# Recognizing an M23 Peptidase Domain: A Minibinder Case Study

The target was the Peptidase M23 domain-containing protein from *Tetzosporium hominis*, possibly a single domain of it. Every structure here was computed, not measured, and each reported change in binding reflects how a structure prediction model rated that variant's interface.

Target sequence: MVLPGPLRSAAIITLSKNNEPFEVRAAMSGTVTNIIEDEFIGDAVVLSHENGMETYYRSVTKIKVAIGDEVAQGDAMATSSTNHWNTTAGNHLLFEVKENGQYINPAKYIAF

Starting minibinder, 83 residues: NNSSANLSPEQRKEILKEIEEYKKVLKEYIKIVENSPKGDKNLVKYGKTVLKRVEKLKDDPEYALRLLVYVLIFMRKEIKRIQ

Predicted complex (target, then binder):
């Protein structure tokens, strides 16, 4: 069976490191604009950047940034997490990029 | 925190169509995993929970779609694992 609608699946990247927790770092410099509590996908940090860009770091824990904080590319912001609803996922990060209100392919913005 | 606040009517219509397609696929994948002796029963439970949650997200179709895509990634991996 093949998943329909490849555009949406191409807009979301899951990242894992041998099912171990790893530090979640800012993909580019920006400002923390939101911290989201989400039971089903996991808690998230949201960064705003230049040029209408936003990055979303979902399925995180031990968040060490707050709304309004400025972060540099590579700054540690949180730790990747498991999810008690989605135990199959193991320890992972879900990463999305939004440009001018639209989710785009995040692959070129990955800088672990 | 409504992911759908800035959707055009055309974008909203497309997302709602995708939601219905992905709901059908998820229901089929749940059935496959549930009927497999090796299937991850926790993933079945999570998939069913997502279906219920999506019905309550009429005002946020982008989030509903994100939930569906997210669970389907793991369902597809599970189906490959058990086959």
């Amino acid at each position: 069976m093949v998943l329909p609608g490849p555009l949406r699946s191409a807009a979301i990247i899951t990242l894992s490191k041998n099912n171990e927790p790893f530090e979640v770092r800012a993909a580019m410099s920006g400002t923390v604009t939101n911290i989201i509590e989400d039971e089903f996908i996991g808690d998230a940090v949201v960064l705003s950047h230049e040029n209408g860009m936003e990055t979303y770091y979902r399925s995180v824990t031990k968040i060490k940034v707050a709304i309004g904080d400025e972060v540099a590319q590579g700054d540690a912001m949180a730790t990747s997490s498991t999810n008690h609803w989605n135990t199959t996922a193991g320890n992972h990060l879900l990463f999305e990029v939004k440009e001018n209100g639209q989710y785009i392919n995040p692959a070129k913005y990955i800088a672990f | 925190n409504n992911s759908s606040a800035n959707l055009s009517p055309e974008q909203r219509k497309e997302i709602l169509k995708e939601i219905e397609e992905y709901k059908k696929v998820l229901k089929e994948y749940i059935k496959i995993v549930e009927n497999s002796p090796k299937g991850d029963k926790n993933l079945v439970k999570y998939g069913k929970t997502v279906l219920k949650r999506v019905e309550k997200l009429k005002d946020d179709p982008e989030y509903a779609l994100r939930l569906l895509v997210y669970v389907l990634i793991f369902m597809r991996k599970e189906i490959k694992r058990i086959q």

## Tyr46Met

This mutation, in the middle of the binder's helix 2, was expected to hurt binding, so the working design kept tyrosine. Tyr46 had lain against the target's Trp85 and Asn86 and hydrogen-bonded to the backbone of target Phe40. Met46 still covered Phe40 and Trp85 but could not hydrogen-bond through its side chain. The loss probably reflects the missing aromatic ring with its polar hydroxyl.

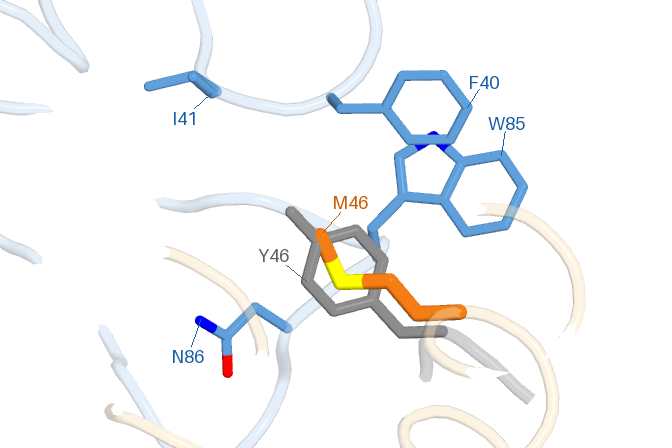
Close-up of Tyr46Met, with the old side chain in gray, the new one in orange, and target residues Phe40, Ile41, Trp85 and Asn86 in blue. These views use one predicted model apiece and draw its polar contacts as dashes; the text goes by what most predictions agree on, which may be fewer bonds.

## Asn1Thr

At the binder's first residue, in a loop, this mutation was predicted to make essentially no difference, and it was not carried forward. Asn1 had hydrogen-bonded to the target's Asn34; Thr1 held no lasting contact. A single polar contact at a chain end, where flexibility is common, was probably worth little.

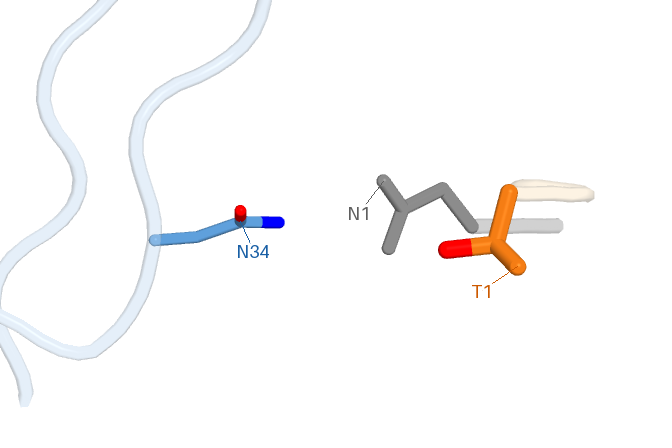
Close-up of Asn1Thr beside target residue Asn34.

## Arg76Gln

The calculation was indifferent to this mutation near the end of helix 3, and the working design retained arginine. Arg76 had only grazed the target's first three residues, Met1, Val2 and Leu3. Gln76 formed a hydrogen bond to the backbone of Met1, while binder Tyr22 lost one to the backbone of target Gly5. Arg76 had no acidic partner there, which may be why its charge was dispensable.

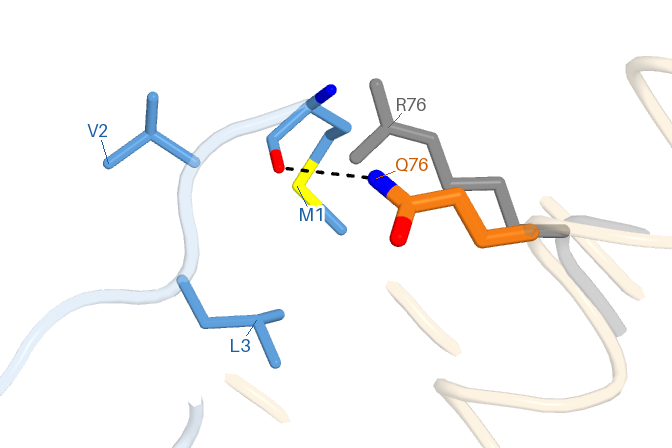
Close-up of Arg76Gln beside target residues Met1, Val2 and Leu3.

## Glu62Asp

This mutation, near the start of helix 3, was favored by the calculation, and Asp62 entered the working design. The direct contacts do not explain why: Glu62 had brushed target residues Arg8 and Tyr103, and Asp62 touched Lys98 and Tyr103 just as lightly. Nearby, binder Arg66 moved away from the target's Arg58 and Ile41 and settled against Ile12. The acid's charge was unchanged; only its side chain was shorter.

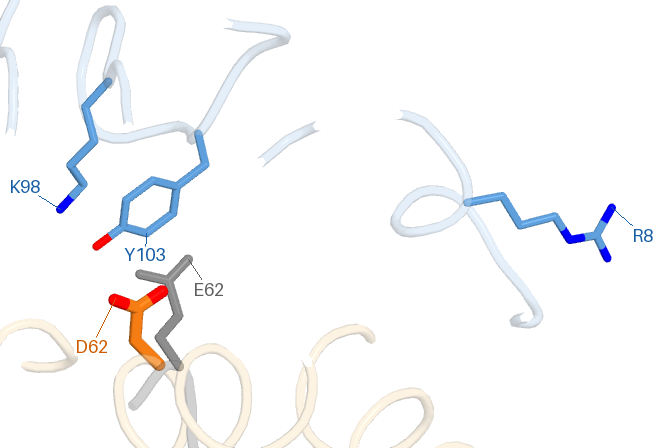
Close-up of Glu62Asp beside target residues Arg8, Lys98 and Tyr103.

## Lys77Arg

Also on helix 3, this mutation was expected to leave binding about where it was, and lysine stayed. Lys77 had hydrogen-bonded to the target's Thr14, whereas Arg77 made only light contact with Thr88 and Ala89. Elsewhere, binder Tyr22 and Glu21 came off target Pro4, while Val69 gained contact with Ala10. Both side chains are long and positively charged, which may explain the neutral result.

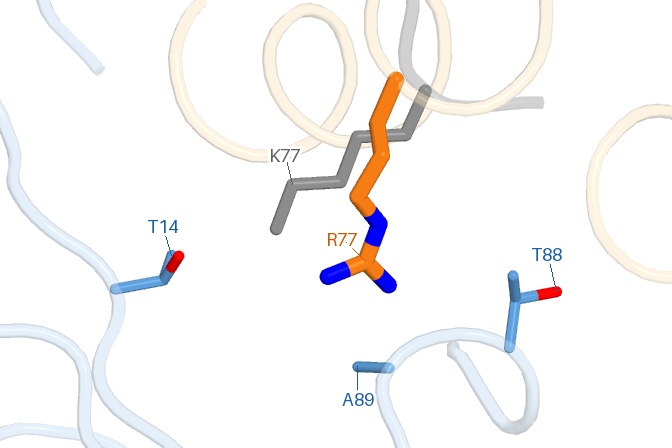
Close-up of Lys77Arg beside target residues Thr14, Thr88 and Ala89.

## Tyr46Leu

A second candidate at the helix 2 tyrosine was also expected to hurt, and it was dropped. Leu46 still lay against the target's Trp85 and Asn86, as Tyr46 had, but the hydrogen bond to the Phe40 backbone disappeared. Binder Tyr70 also lost its hydrogen bond to target His92. As with methionine, greasy contact alone did not seem to replace an aromatic ring bearing a hydroxyl.

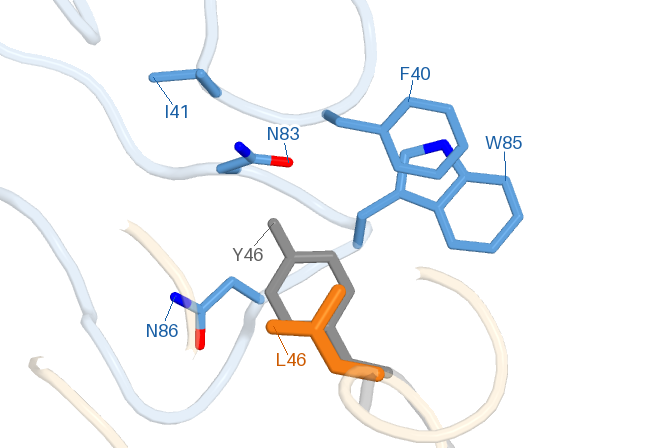
Close-up of Tyr46Leu beside target residues Phe40, Ile41, Asn83, Trp85 and Asn86.

## Arg66Val

This helix 3 mutation brought no meaningful predicted change, so arginine remained. Arg66 had formed a salt bridge with the target's Glu96 and rested against Ile12 and Tyr103. Val66 gave up the salt bridge but touched Ile12, Arg58, Glu96 and Tyr103. Its nonpolar contacts may have offset the lost charge pairing.

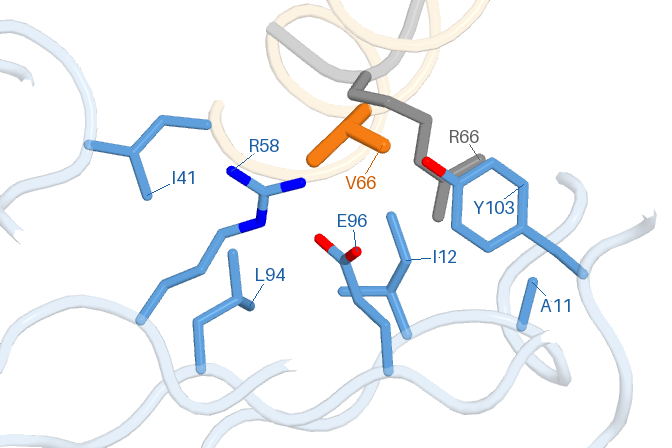
Close-up of Arg66Val beside target residues Ala11, Ile12, Ile41, Arg58, Leu94, Glu96 and Tyr103.

## Tyr46Asn

This candidate, again at helix 2's Tyr46, was disfavored by the calculation and went no further. Asn46 could still hydrogen-bond, now to the backbone of the target's Trp85, and it kept some contact with that residue. It lost the reach to Phe40 and Asn86, however. A polar group without the ring was apparently no better a substitute than a greasy chain without the hydroxyl.

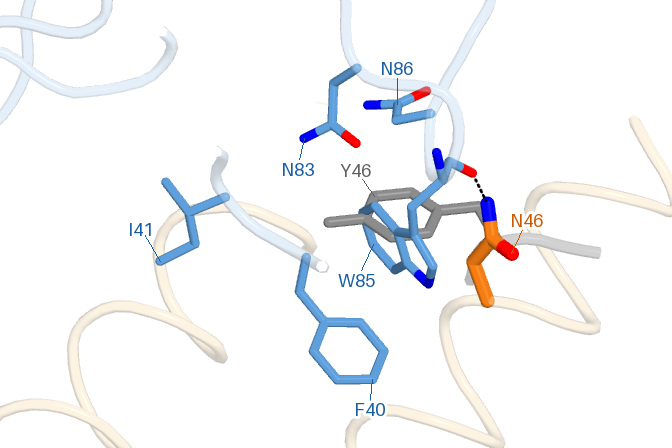
Close-up of Tyr46Asn beside target residues Phe40, Ile41, Asn83, Trp85 and Asn86.

## Glu18Asp

On helix 1, this mutation was predicted to be neutral, and glutamate was kept. In the working design Glu18 only skimmed the target's Pro6 and Leu7, while Asp18 formed a salt bridge with Arg8. That this brought no expected benefit suggests the ion pair was weak, as pairs exposed to water often are.

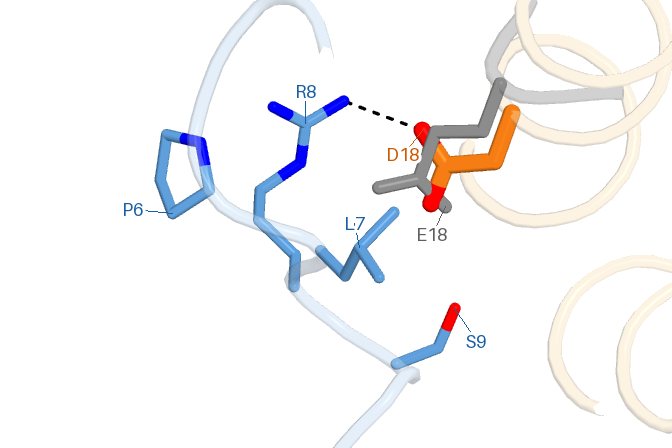
Close-up of Glu18Asp beside target residues Pro6, Leu7, Arg8 and Ser9.

## Tyr29Ile

Farther along helix 1, this mutation was also expected to change little, and tyrosine stayed. Tyr29 had rested on the target's Met1; Ile29 rested on Leu3 instead. One nonpolar contact replaced another, so this edge of the interface probably asked only for a hydrophobic surface.

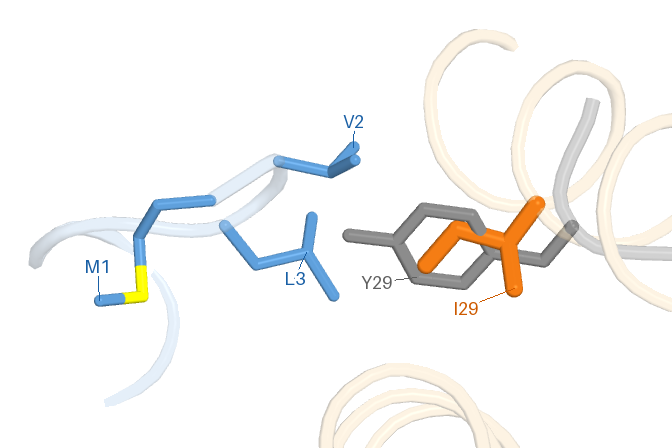
Close-up of Tyr29Ile beside target residues Met1, Val2 and Leu3.

## Thr49Lys

Roughly one turn beyond Tyr46 on helix 2, this mutation was expected to help, and Lys49 joined Asp62 in the working design. Thr49 had touched only the target's Trp85, whereas Lys49 lay along both Phe40 and Trp85. The longer side chain probably covered more of this aromatic patch. The gain came despite lost contacts elsewhere, including binder Tyr29 with target Met1.

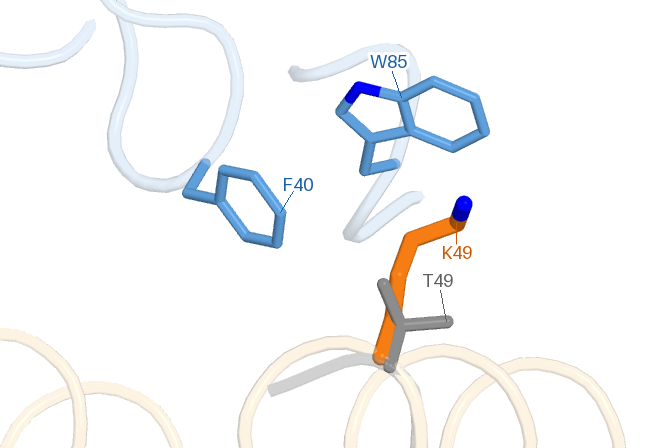
Close-up of Thr49Lys beside target residues Phe40 and Trp85.

## Tyr46Arg

With Lys49 now in place, this mutation was strongly disfavored by the calculation, and Tyr46 was retained. Arg46 hydrogen-bonded to the backbone of the target's Trp85 and touched Trp85 and Asn86, but it left Phe40, and Lys49 came away from Trp85. Besides removing the ring, arginine put a second positive charge near Lys49, which may account for the larger predicted loss.

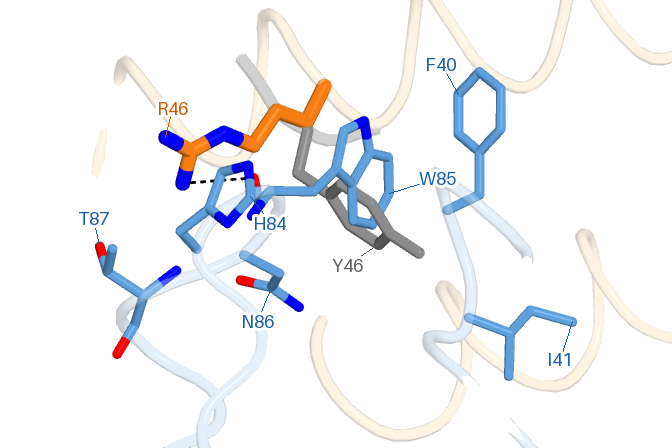
Close-up of Tyr46Arg beside target residues Phe40, Ile41, His84, Trp85, Asn86 and Thr87.

## Asp62Glu

This mutation restored the original helix 3 residue in the newer background. It was expected to hurt, so Asp62 stayed. Asp62 had by then hydrogen-bonded to the target's Tyr103; Glu62 turned to Arg8 and formed a salt bridge. A new ion pair might have been expected to help, so the contacts do not fully explain the result. It does agree with the earlier preference for aspartate.

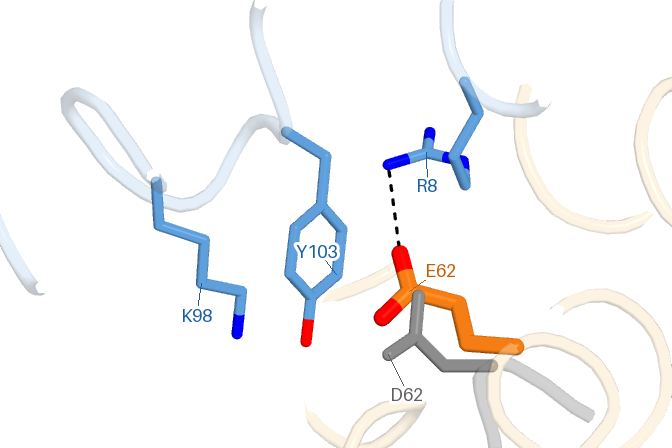
Close-up of Asp62Glu beside target residues Arg8, Lys98 and Tyr103.

## Leu43Tyr

Near the start of helix 2, this mutation was favored by the calculation, and Tyr43 joined Lys49 and Asp62 in the working design. Leu43 had only leaned on the target's Thr88. Tyr43 hydrogen-bonded to Thr88 and to the backbone of Trp85 and Thr88, while resting against Trp85 and Thr87. Its combination of ring and hydroxyl probably suited this mixed surface. The whole binder also settled differently, bringing its Ser3 and Asn6 to target residues Asn100, Gln102 and Tyr103, so the gain may not be Tyr43's alone.

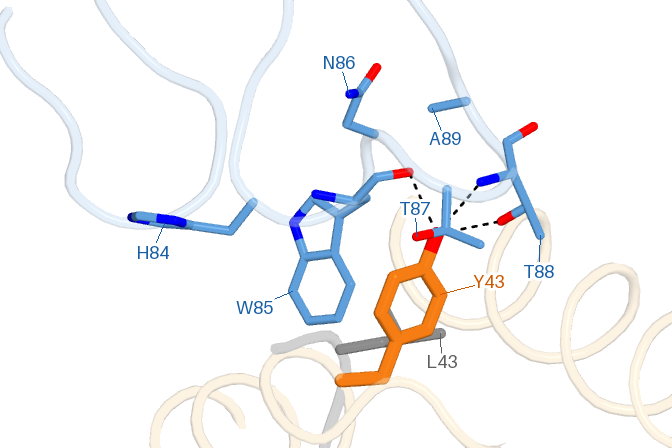
Close-up of Leu43Tyr, with the old binder laid onto the new pose, beside target residues His84, Trp85, Asn86, Thr87, Thr88 and Ala89.

## Lys49Met

This helix 2 mutation was expected to hurt badly, and lysine was kept. In the shifted arrangement Lys49 formed a salt bridge with the target's Glu39 and lay against Phe40. Met49 touched only Trp85. Methionine is also long, so length alone was evidently not enough; the missing positive charge opposite Glu39 is the likeliest cause.

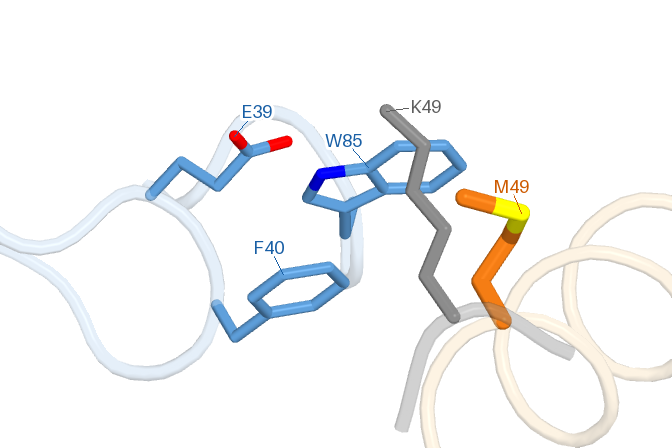
Close-up of Lys49Met beside target residues Glu39, Phe40 and Trp85.

## Asp40Trp

In the loop before helix 2, this mutation was heavily disfavored by the calculation, and Asp40 stayed. Asp40 had hydrogen-bonded to the target's Thr87; Trp40 instead pressed against Thr88. The binder shifted again, and Ser3 and Asn6 lost their contacts with Tyr103, Asn100 and Gln102. A bulky, largely nonpolar side chain was probably a poor match for this threonine-rich spot, though the shift makes the cause uncertain.

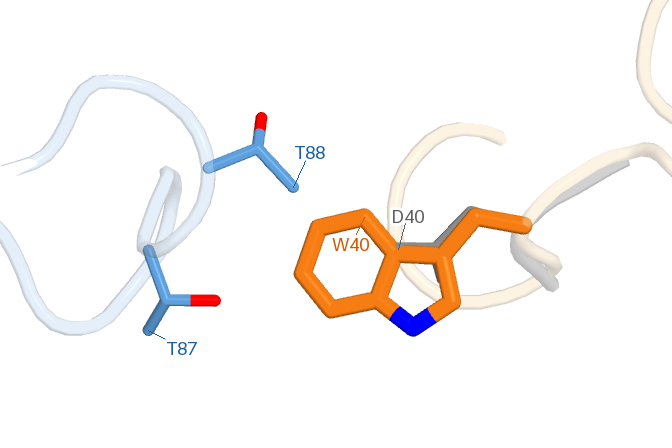
Close-up of Asp40Trp, with the old binder laid onto the new pose, beside target residues Thr87 and Thr88.

## The Final Design

The best design carried Leu43Tyr, Thr49Lys and Glu62Asp, and was predicted to bind far better than the starting minibinder.

Final sequence: NNSSANLSPEQRKEILKEIEEYKKVLKEYIKIVENSPKGDKNYVKYGKKVLKRVEKLKDDPDYALRLLVYVLIFMRKEIKRIQ

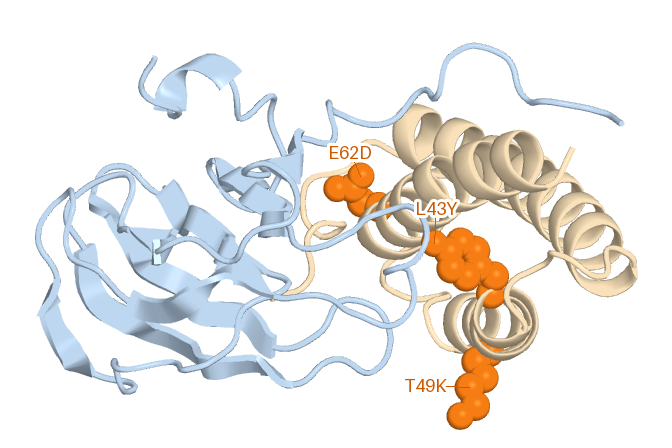
The whole final complex, with the target in pale blue, the binder in pale orange, and the side chains that differ from the start as orange spheres.

## What This Target Wants from a Binder

The predictions favored a helix 2 that meets the target's Phe40 and its Trp85–Thr88 loop with aromatic, polar-tipped and positively charged side chains. Position 46 called for tyrosine: methionine, leucine, asparagine and arginine were all expected to be worse. Position 43 preferred tyrosine to leucine, though a shift in the binder accompanied that gain. Position 49 favored lysine, which could reach Phe40 and pair with Glu39; threonine and methionine both fared worse.

Aspartate outdid glutamate at position 62 in both comparisons, for reasons the contacts leave open. At position 40, aspartate was preferred to tryptophan, the only alternative tried.

Positions 1, 18, 29, 66, 76 and 77 tolerated the single substitution tried at each, although all were tested before the binder shifted. Even losing the salt bridge from Arg66 to Glu96 made little predicted difference. The predictions therefore favor spending effort on helix 2 first, and avoiding the loss of the ring at 46, the loss of positive charge at 49, and nonpolar bulk at 40.